# Substitutions in a nanobody designed against a Bacillus monooxygenase

The target was an antibiotic biosynthesis monooxygenase from Bacillus.

Target sequence: MFIVTNTLYIKIDCENEVLQALKQYYPSPNTLGFINIEVSYTKRVRDTTEFFIRTLWKTQEDYREWLTYQKESTTITWQQQIQPYIISSKSNAVQLH

Starting nanobody, numbered sequentially along the chain: QVQLQESGGGLVQAGGSLRLSCTTSGRTSSINYMSWFRQAPGEEREFVGAISWDGGFRYYADSVKGRFTISRDNAKNTFYLQMNSLKTEDTAVYYCAADRGDSLYFPFDYDYWGQGTQVTVSS

A model of the two together, with the target as the first chain:
């Protein structure tokens, strides 16, 4: 199992805009090797909101093939749409047996 | 296929400056963005900044905004990260990455990566 976690640090009171833009990132339920996407957020001190976006895949290769397909579809504006709201981001990936 | 190689890392005192280079080669015609990420030991990989391939758009993390500048050589084979007013918190391995899409803040979505260059900021 391959897990990618992206953490976005967002300006407060922009959660709905970020959630709407993130819909463009969701794999279709029929995507080969896709298991699940989990999105949650927590308001933090100093007027920030921390978003956690986890995508779960059967294999790393399934994840890479989905990315290739997504980029070939050419509807890639969602991260530009959140640019006014983003403070920073951090990420990791884990391969589980 | 695109190859990326970082250079220019090293040891620098807090308040100092350093310039990183990312040399590109291979089939770059499909690249939309070049970006810098950093990672300290035991921490997650962090977005530093991005520049569109044509140089028209630049994005920076708030923690580096006003201190770091991404630029491109006129020959379009080399990208730079100019780091000014360095802090001990900037200590990390710095990676350049290239993307055919608009992955911006999501590093594991990027298509191509350099091997990294160490930057150490001493107090």

All structures and outcomes described here were predicted by computation, and none was measured in an experiment.

## CDR3 and the target's helices

The first step, D to M at position 111 in the binder's CDR3, ranked far lower than the starting design. The aspartate had formed salt bridges with R64 and K71 on a target helix, whereas methionine only grazed target T68 and K71. The loss of charge pairing probably explained the fall.

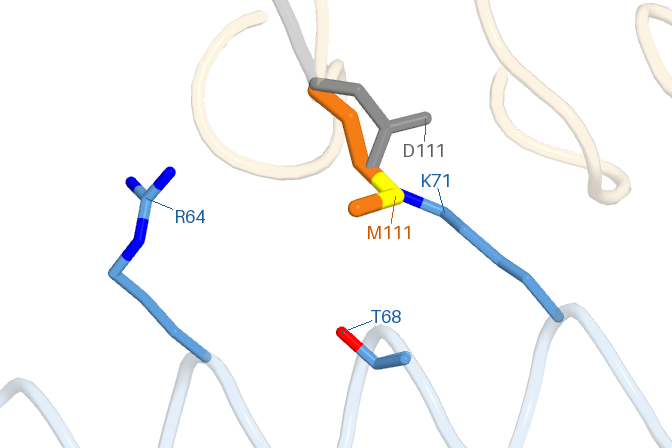
D to M at position 111 beside target R64, T68 and K71, with the old side chain gray, the new one orange and the target's residues blue. These views use one predicted model apiece and draw its polar contacts as dashes; the description keeps to bonds found in a majority of the models.

With L to Y at position 104, the modelled interface deteriorated sharply. Leucine had rested against target Q79 and Q80, but the variant could not be placed reliably on the target. A larger, more rigid ring may have fitted that helical surface poorly.

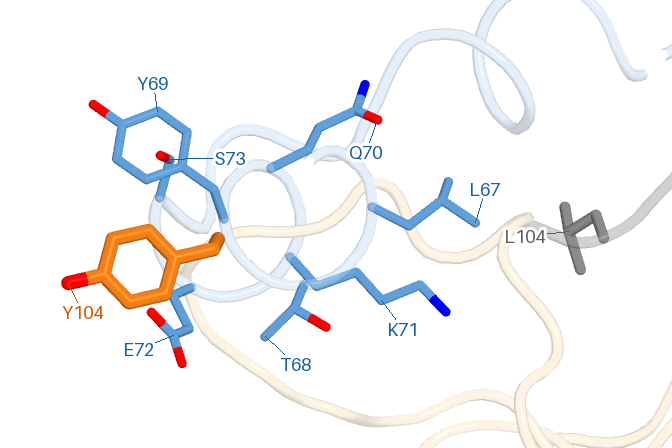
L to Y at position 104, overlaid on the earlier pose, with target residues L67 to S73.

The next step combined D to P at position 102 with Y to D at position 105 and ranked far lower. Binder D102 had hydrogen-bonded to target Q80, while binder Y105 had lain against target Q79, I82 and I86. No dependable complex emerged. Proline may have constrained the loop, or the new charge may have suited the isoleucines poorly.

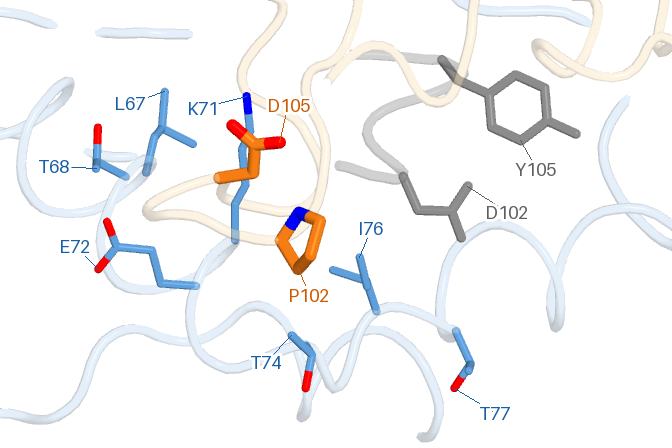
Y to D at position 105 and D to P at position 102, overlaid on the earlier pose, with target residues including K71, I76 and T77.

D to Q at position 111 also ranked far below the start, and its placement was uncertain. Glutamine is polar but has no charge to pair with target R64 and K71, so polarity alone appeared insufficient here.

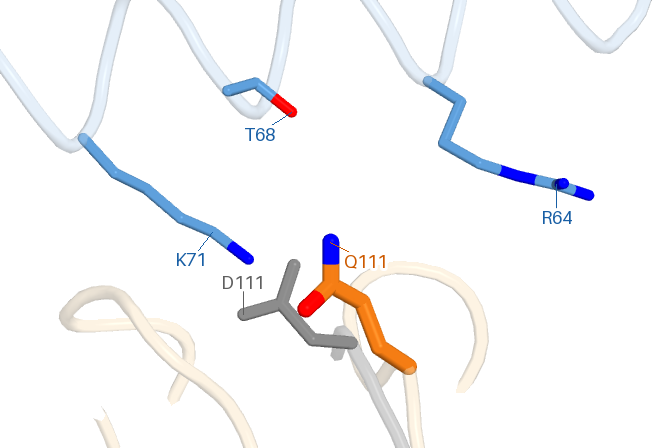
D to Q at position 111, with target R64, T68 and K71.

After F to D at position 108, the modelled interface deteriorated greatly. The ring had covered V4, S91, N92 and A93 on the target's strands, and without it the binder found no reliable orientation. A small carboxylate would cover less surface and be costly to remove from water.

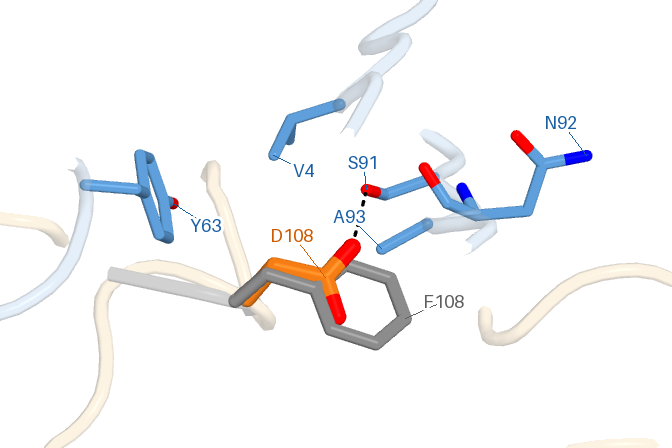
F to D at position 108, with target V4, Y63, S91, N92 and A93.

Pairing G to L at position 101 with Y to F at position 105 gave a much lower rank. Glycine had only brushed target K71, while tyrosine had contacted target Q79, I82 and I86. The variant's contacts were too uncertain to read, and either lost backbone freedom or the missing hydroxyl could have been responsible.

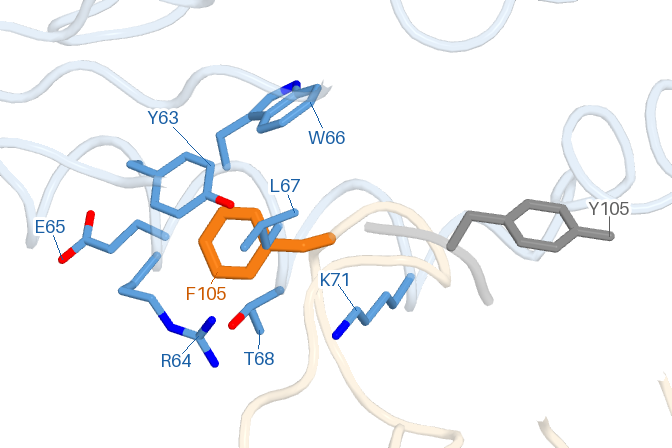
Y to F at position 105, overlaid on the earlier pose, with target Y63 to T68 and K71.

S to D at position 103 ranked far lower as well. Serine had hydrogen-bonded to target Q79 through its backbone, which aspartate could in principle also do, yet no trustworthy complex was predicted. Another negative charge beside binder D102 may have disturbed the loop.

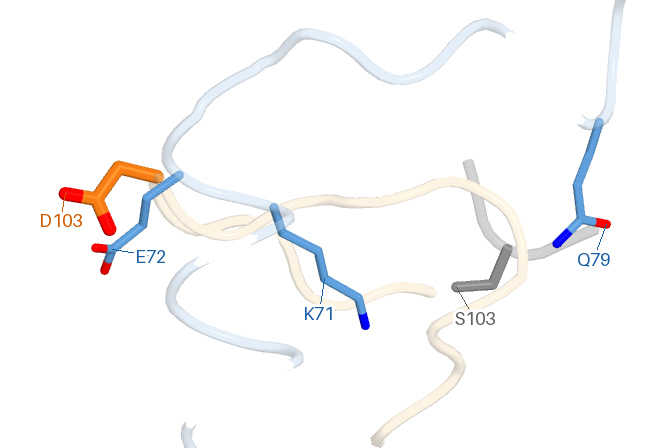
S to D at position 103, overlaid on the earlier pose, with target K71, E72 and Q79.

The substitution of D to L at position 109 made the modelled interface deteriorate severely. Aspartate had hydrogen-bonded to target Y25 and Y63 and nestled against target Y25 and L67. A leucine side chain cannot accept bonds from tyrosine hydroxyls, a likely reason why the variant had no well-defined placement.

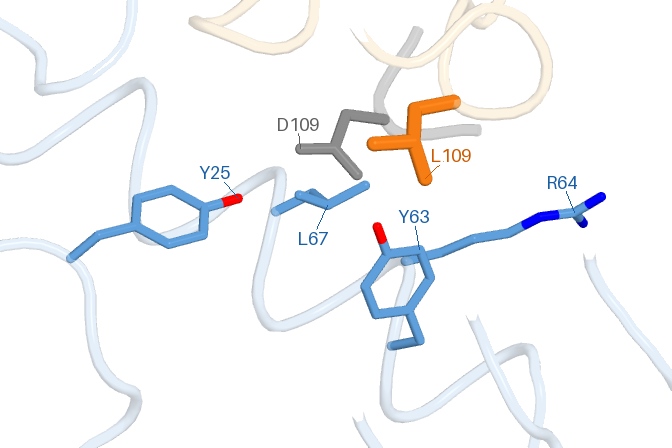
D to L at position 109, with target Y25, Y63, R64 and L67.

## CDR1 and the centre of CDR3

N to K at position 32, in CDR1, ranked higher than the start and became the current lead. Neither residue touched the target consistently, and a backbone hydrogen bond from binder D109 to target Y63 disappeared. The contacts did not explain the gain.

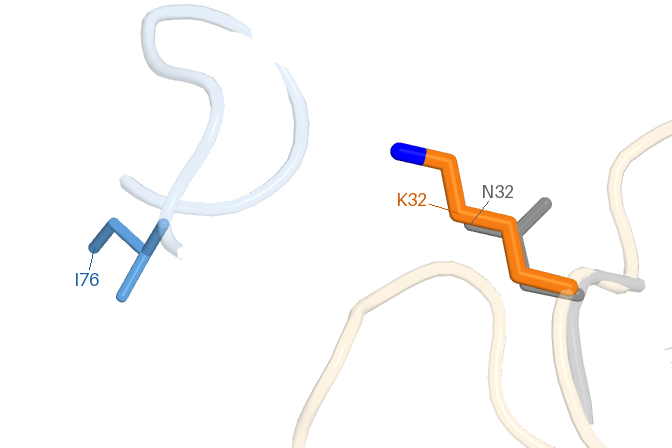
N to K at position 32, with target I76.

Against the current lead, F to L at position 106 ranked far lower. The CDR3 phenylalanine had sat among target N6, L8, Y25, W78 and Q79, where strand and helices meet. Leucine left the complex uncertain, suggesting that hydrophobicity could not replace the ring's size and flat face.

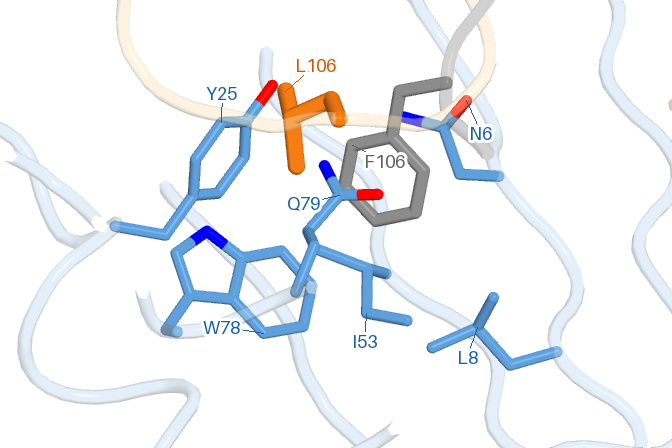
F to L at position 106, overlaid on the earlier pose, with target N6, L8, Y25, I53, W78 and Q79.

The modelled interface deteriorated with D to Y at position 102. In the current lead, aspartate only skimmed target I76, T77, Q79 and Q80. Tyrosine settled against target T77 and Q80, and binder Y59 gained a hydrogen bond to the latter. These added contacts left the decline unexplained.

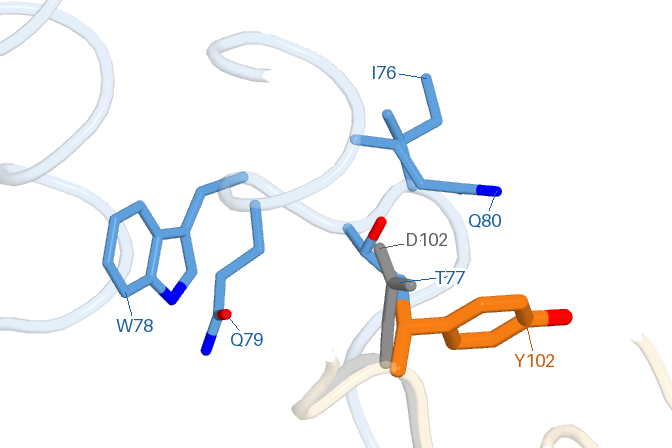
D to Y at position 102, with target residues I76 to Q80.

L to Y at position 104 together with P to N at position 107 ranked far lower. Leucine had contacted target Q79 and Q80, and proline target S91, but the variant yielded no credible arrangement. The tyrosine had already caused a large decline alone, so little could be inferred about asparagine.

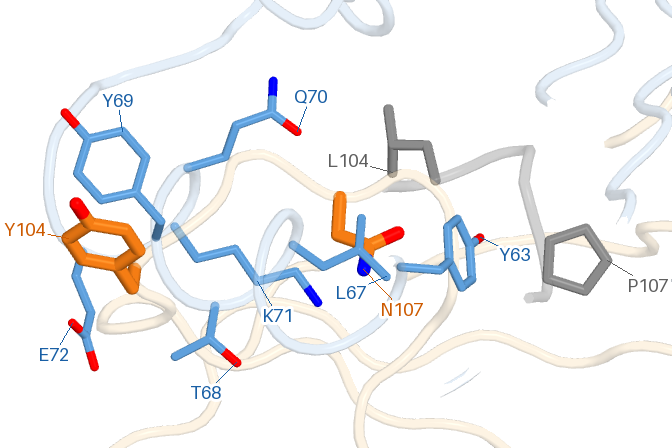
L to Y at position 104 and P to N at position 107, overlaid on the earlier pose, with target Y63 and L67 to E72.

A step joining D to V at position 102 and P to H at position 107 ranked lower. Valine lay more closely against target T77 and Q80, and histidine added hydrogen bonds to target S91. However, binder framework residue R45 lost its backbone pairing with target S91, and binder E44 lost its packing against target S91 and N92. Those losses may have outweighed the local gains.

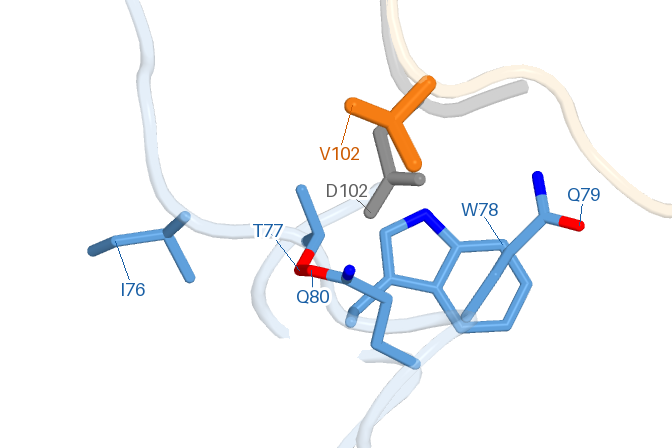
D to V at position 102, with target residues I76 to Q80.

F to W at position 108 likewise ranked below the current lead. Tryptophan retained the contacts with target V4, S91, N92 and A93 and the backbone hydrogen bond to target Y63. The contacts offered no explanation, although the larger ring may have fitted less comfortably.

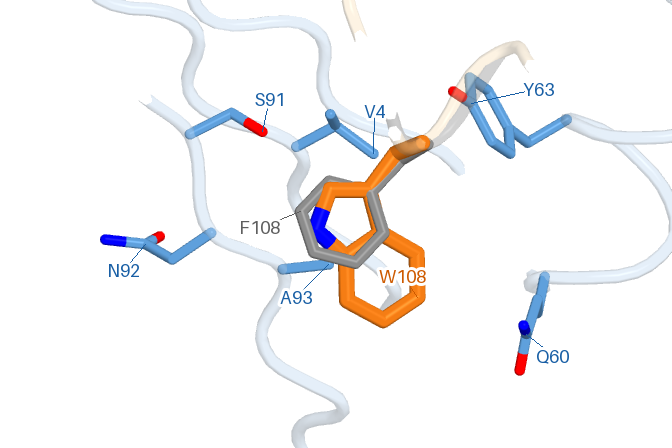
F to W at position 108, with target V4, Q60, Y63 and S91 to A93.

With F to V at position 106, the modelled interface deteriorated steeply, and the binder's position became unreliable. A short, branched side chain probably could not span the space between target L8, Y25 and W78, consistent with the leucine result.

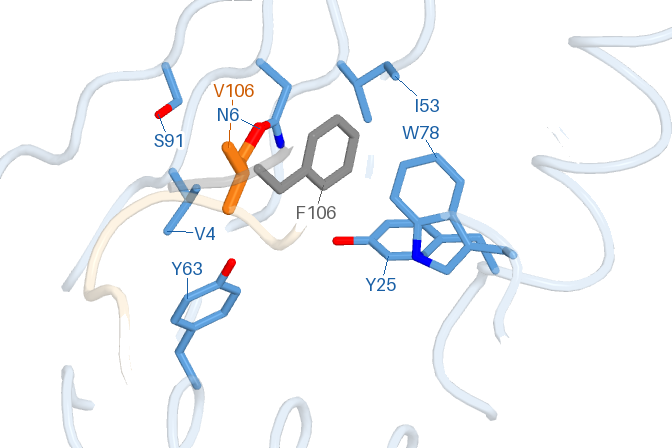
F to V at position 106, with target residues including N6, Y25, I53 and W78.

## The CDR loops and the target's strand edge

M to V at position 34 improved the modelled interface and joined binder K32 in the current lead. This CDR1 position made no persistent target contact before or after. It usually points into a nanobody's core, so an indirect effect on loop support was plausible.

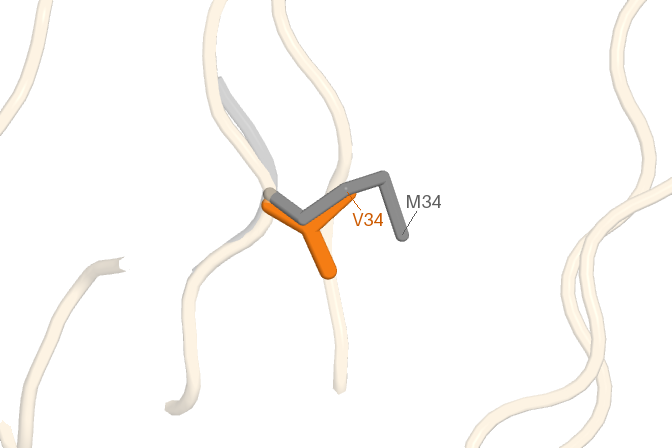
M to V at position 34, with no target residue close enough to be drawn.

R to T at position 58, in CDR2, combined with P to A at position 107, ranked higher, and both were carried forward. Position 58 had no steady contact in either form. Where proline had leaned on target S91, alanine made a backbone hydrogen bond to it, perhaps because alanine has the amide hydrogen that proline lacks. Binder D109 also regained its backbone bond to target Y63, although binder E44 and F108 lost packing against target S91 and V4, respectively. Neither substitution was tested alone, so the gain belonged to the pair.

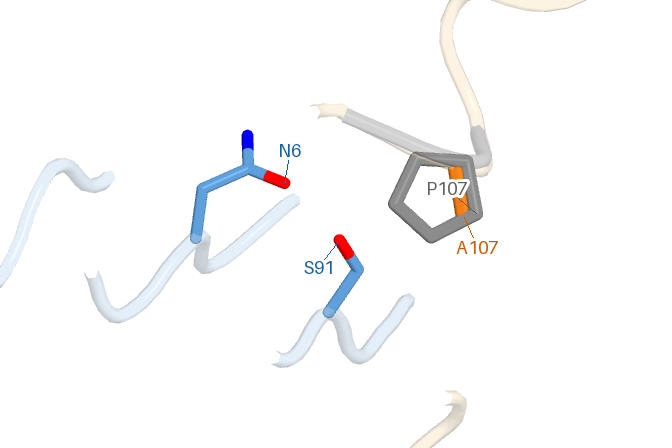
P to A at position 107, with target N6 and S91.

The modelled interface deteriorated when R to N at position 100 accompanied F to M at position 106. Arginine's marginal contact with target T68 and K71 vanished, while methionine reached the same target residues as phenylalanine. Binder S103 and D109 lost backbone bonds to target Q79 and Y63, respectively. Flexible methionine may have braced the loop less well, but its effect could not be separated from that of asparagine.

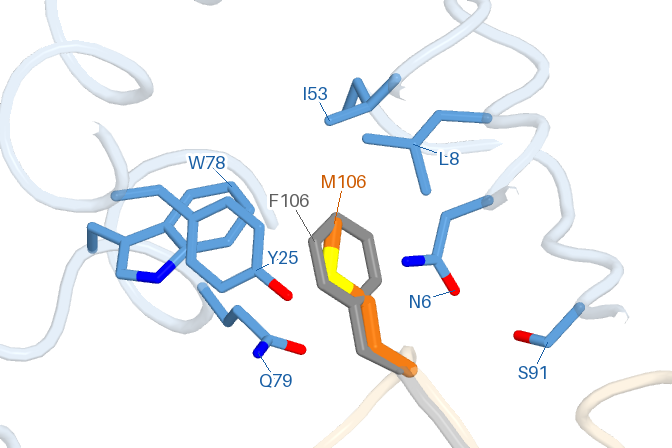
F to M at position 106, with target residues including N6, L8, Y25, W78 and Q79.

D to M at position 99 with S to Q at position 103 ranked far lower. At position 99, a salt bridge to target K71 gave way to simple packing. At position 103, the backbone bond to target Q79 was replaced by contact with target Y25. Binder L104 gained a backbone bond to target Q79 but lost its packing there and on target Q80. Lost charge pairing, a rearranged loop or both may have been responsible.

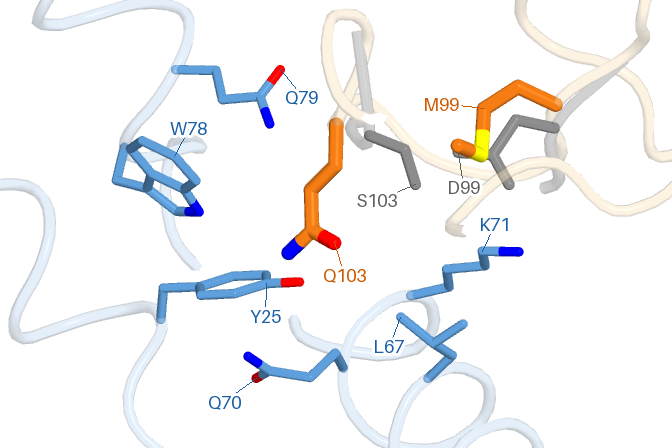
S to Q at position 103 and D to M at position 99, with target residues including Y25, K71 and Q79.

## What the target favored in a binder

The best design overall carried N to K at position 32, M to V at position 34, R to T at position 58 and P to A at position 107. It ranked far higher than the start, and its interface was predicted with confidence.

Final sequence: QVQLQESGGGLVQAGGSLRLSCTTSGRTSSIKYVSWFRQAPGEEREFVGAISWDGGFTYYADSVKGRFTISRDNAKNTFYLQMNSLKTEDTAVYYCAADRGDSLYFAFDYDYWGQGTQVTVSS

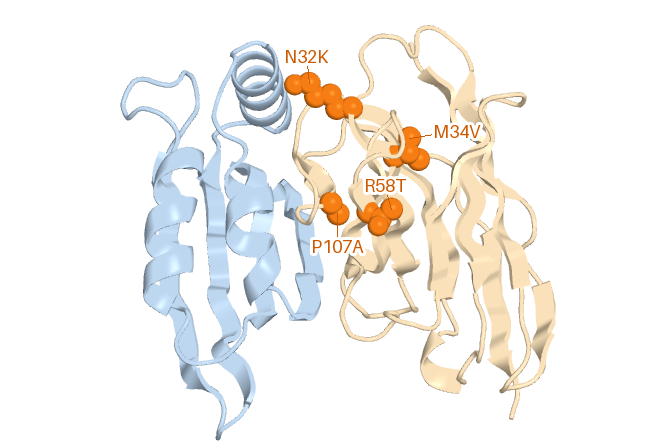
The whole final complex, with the target pale blue, the binder pale orange and the side chains that differ from the start as orange spheres.

CDR3 carried most of the modelled interface, supported by backbone pairing of binder R45, F47 and D62 with target S91, S89 and I87. The predictions favored aspartate at binder position 111, facing target R64 and K71, and at position 109, facing target Y25 and Y63. Aspartate at position 99 probably helped too, although it was replaced only in a pair. Phenylalanine was preferred at positions 106 and 108, leucine at 104, serine at 103 and aspartate at 102. Support for tyrosine at 105, alanine at 107 and threonine at 58 came only from paired substitutions.

The predictions disfavored neutralizing these aspartates, shrinking the side chain at 106, charging or enlarging the one at 108, and introducing tyrosine at 104 or aspartate at 103. Added contact did not ensure a higher rank, whereas lysine at 32 and valine at 34 were favored without any steady contact with the target.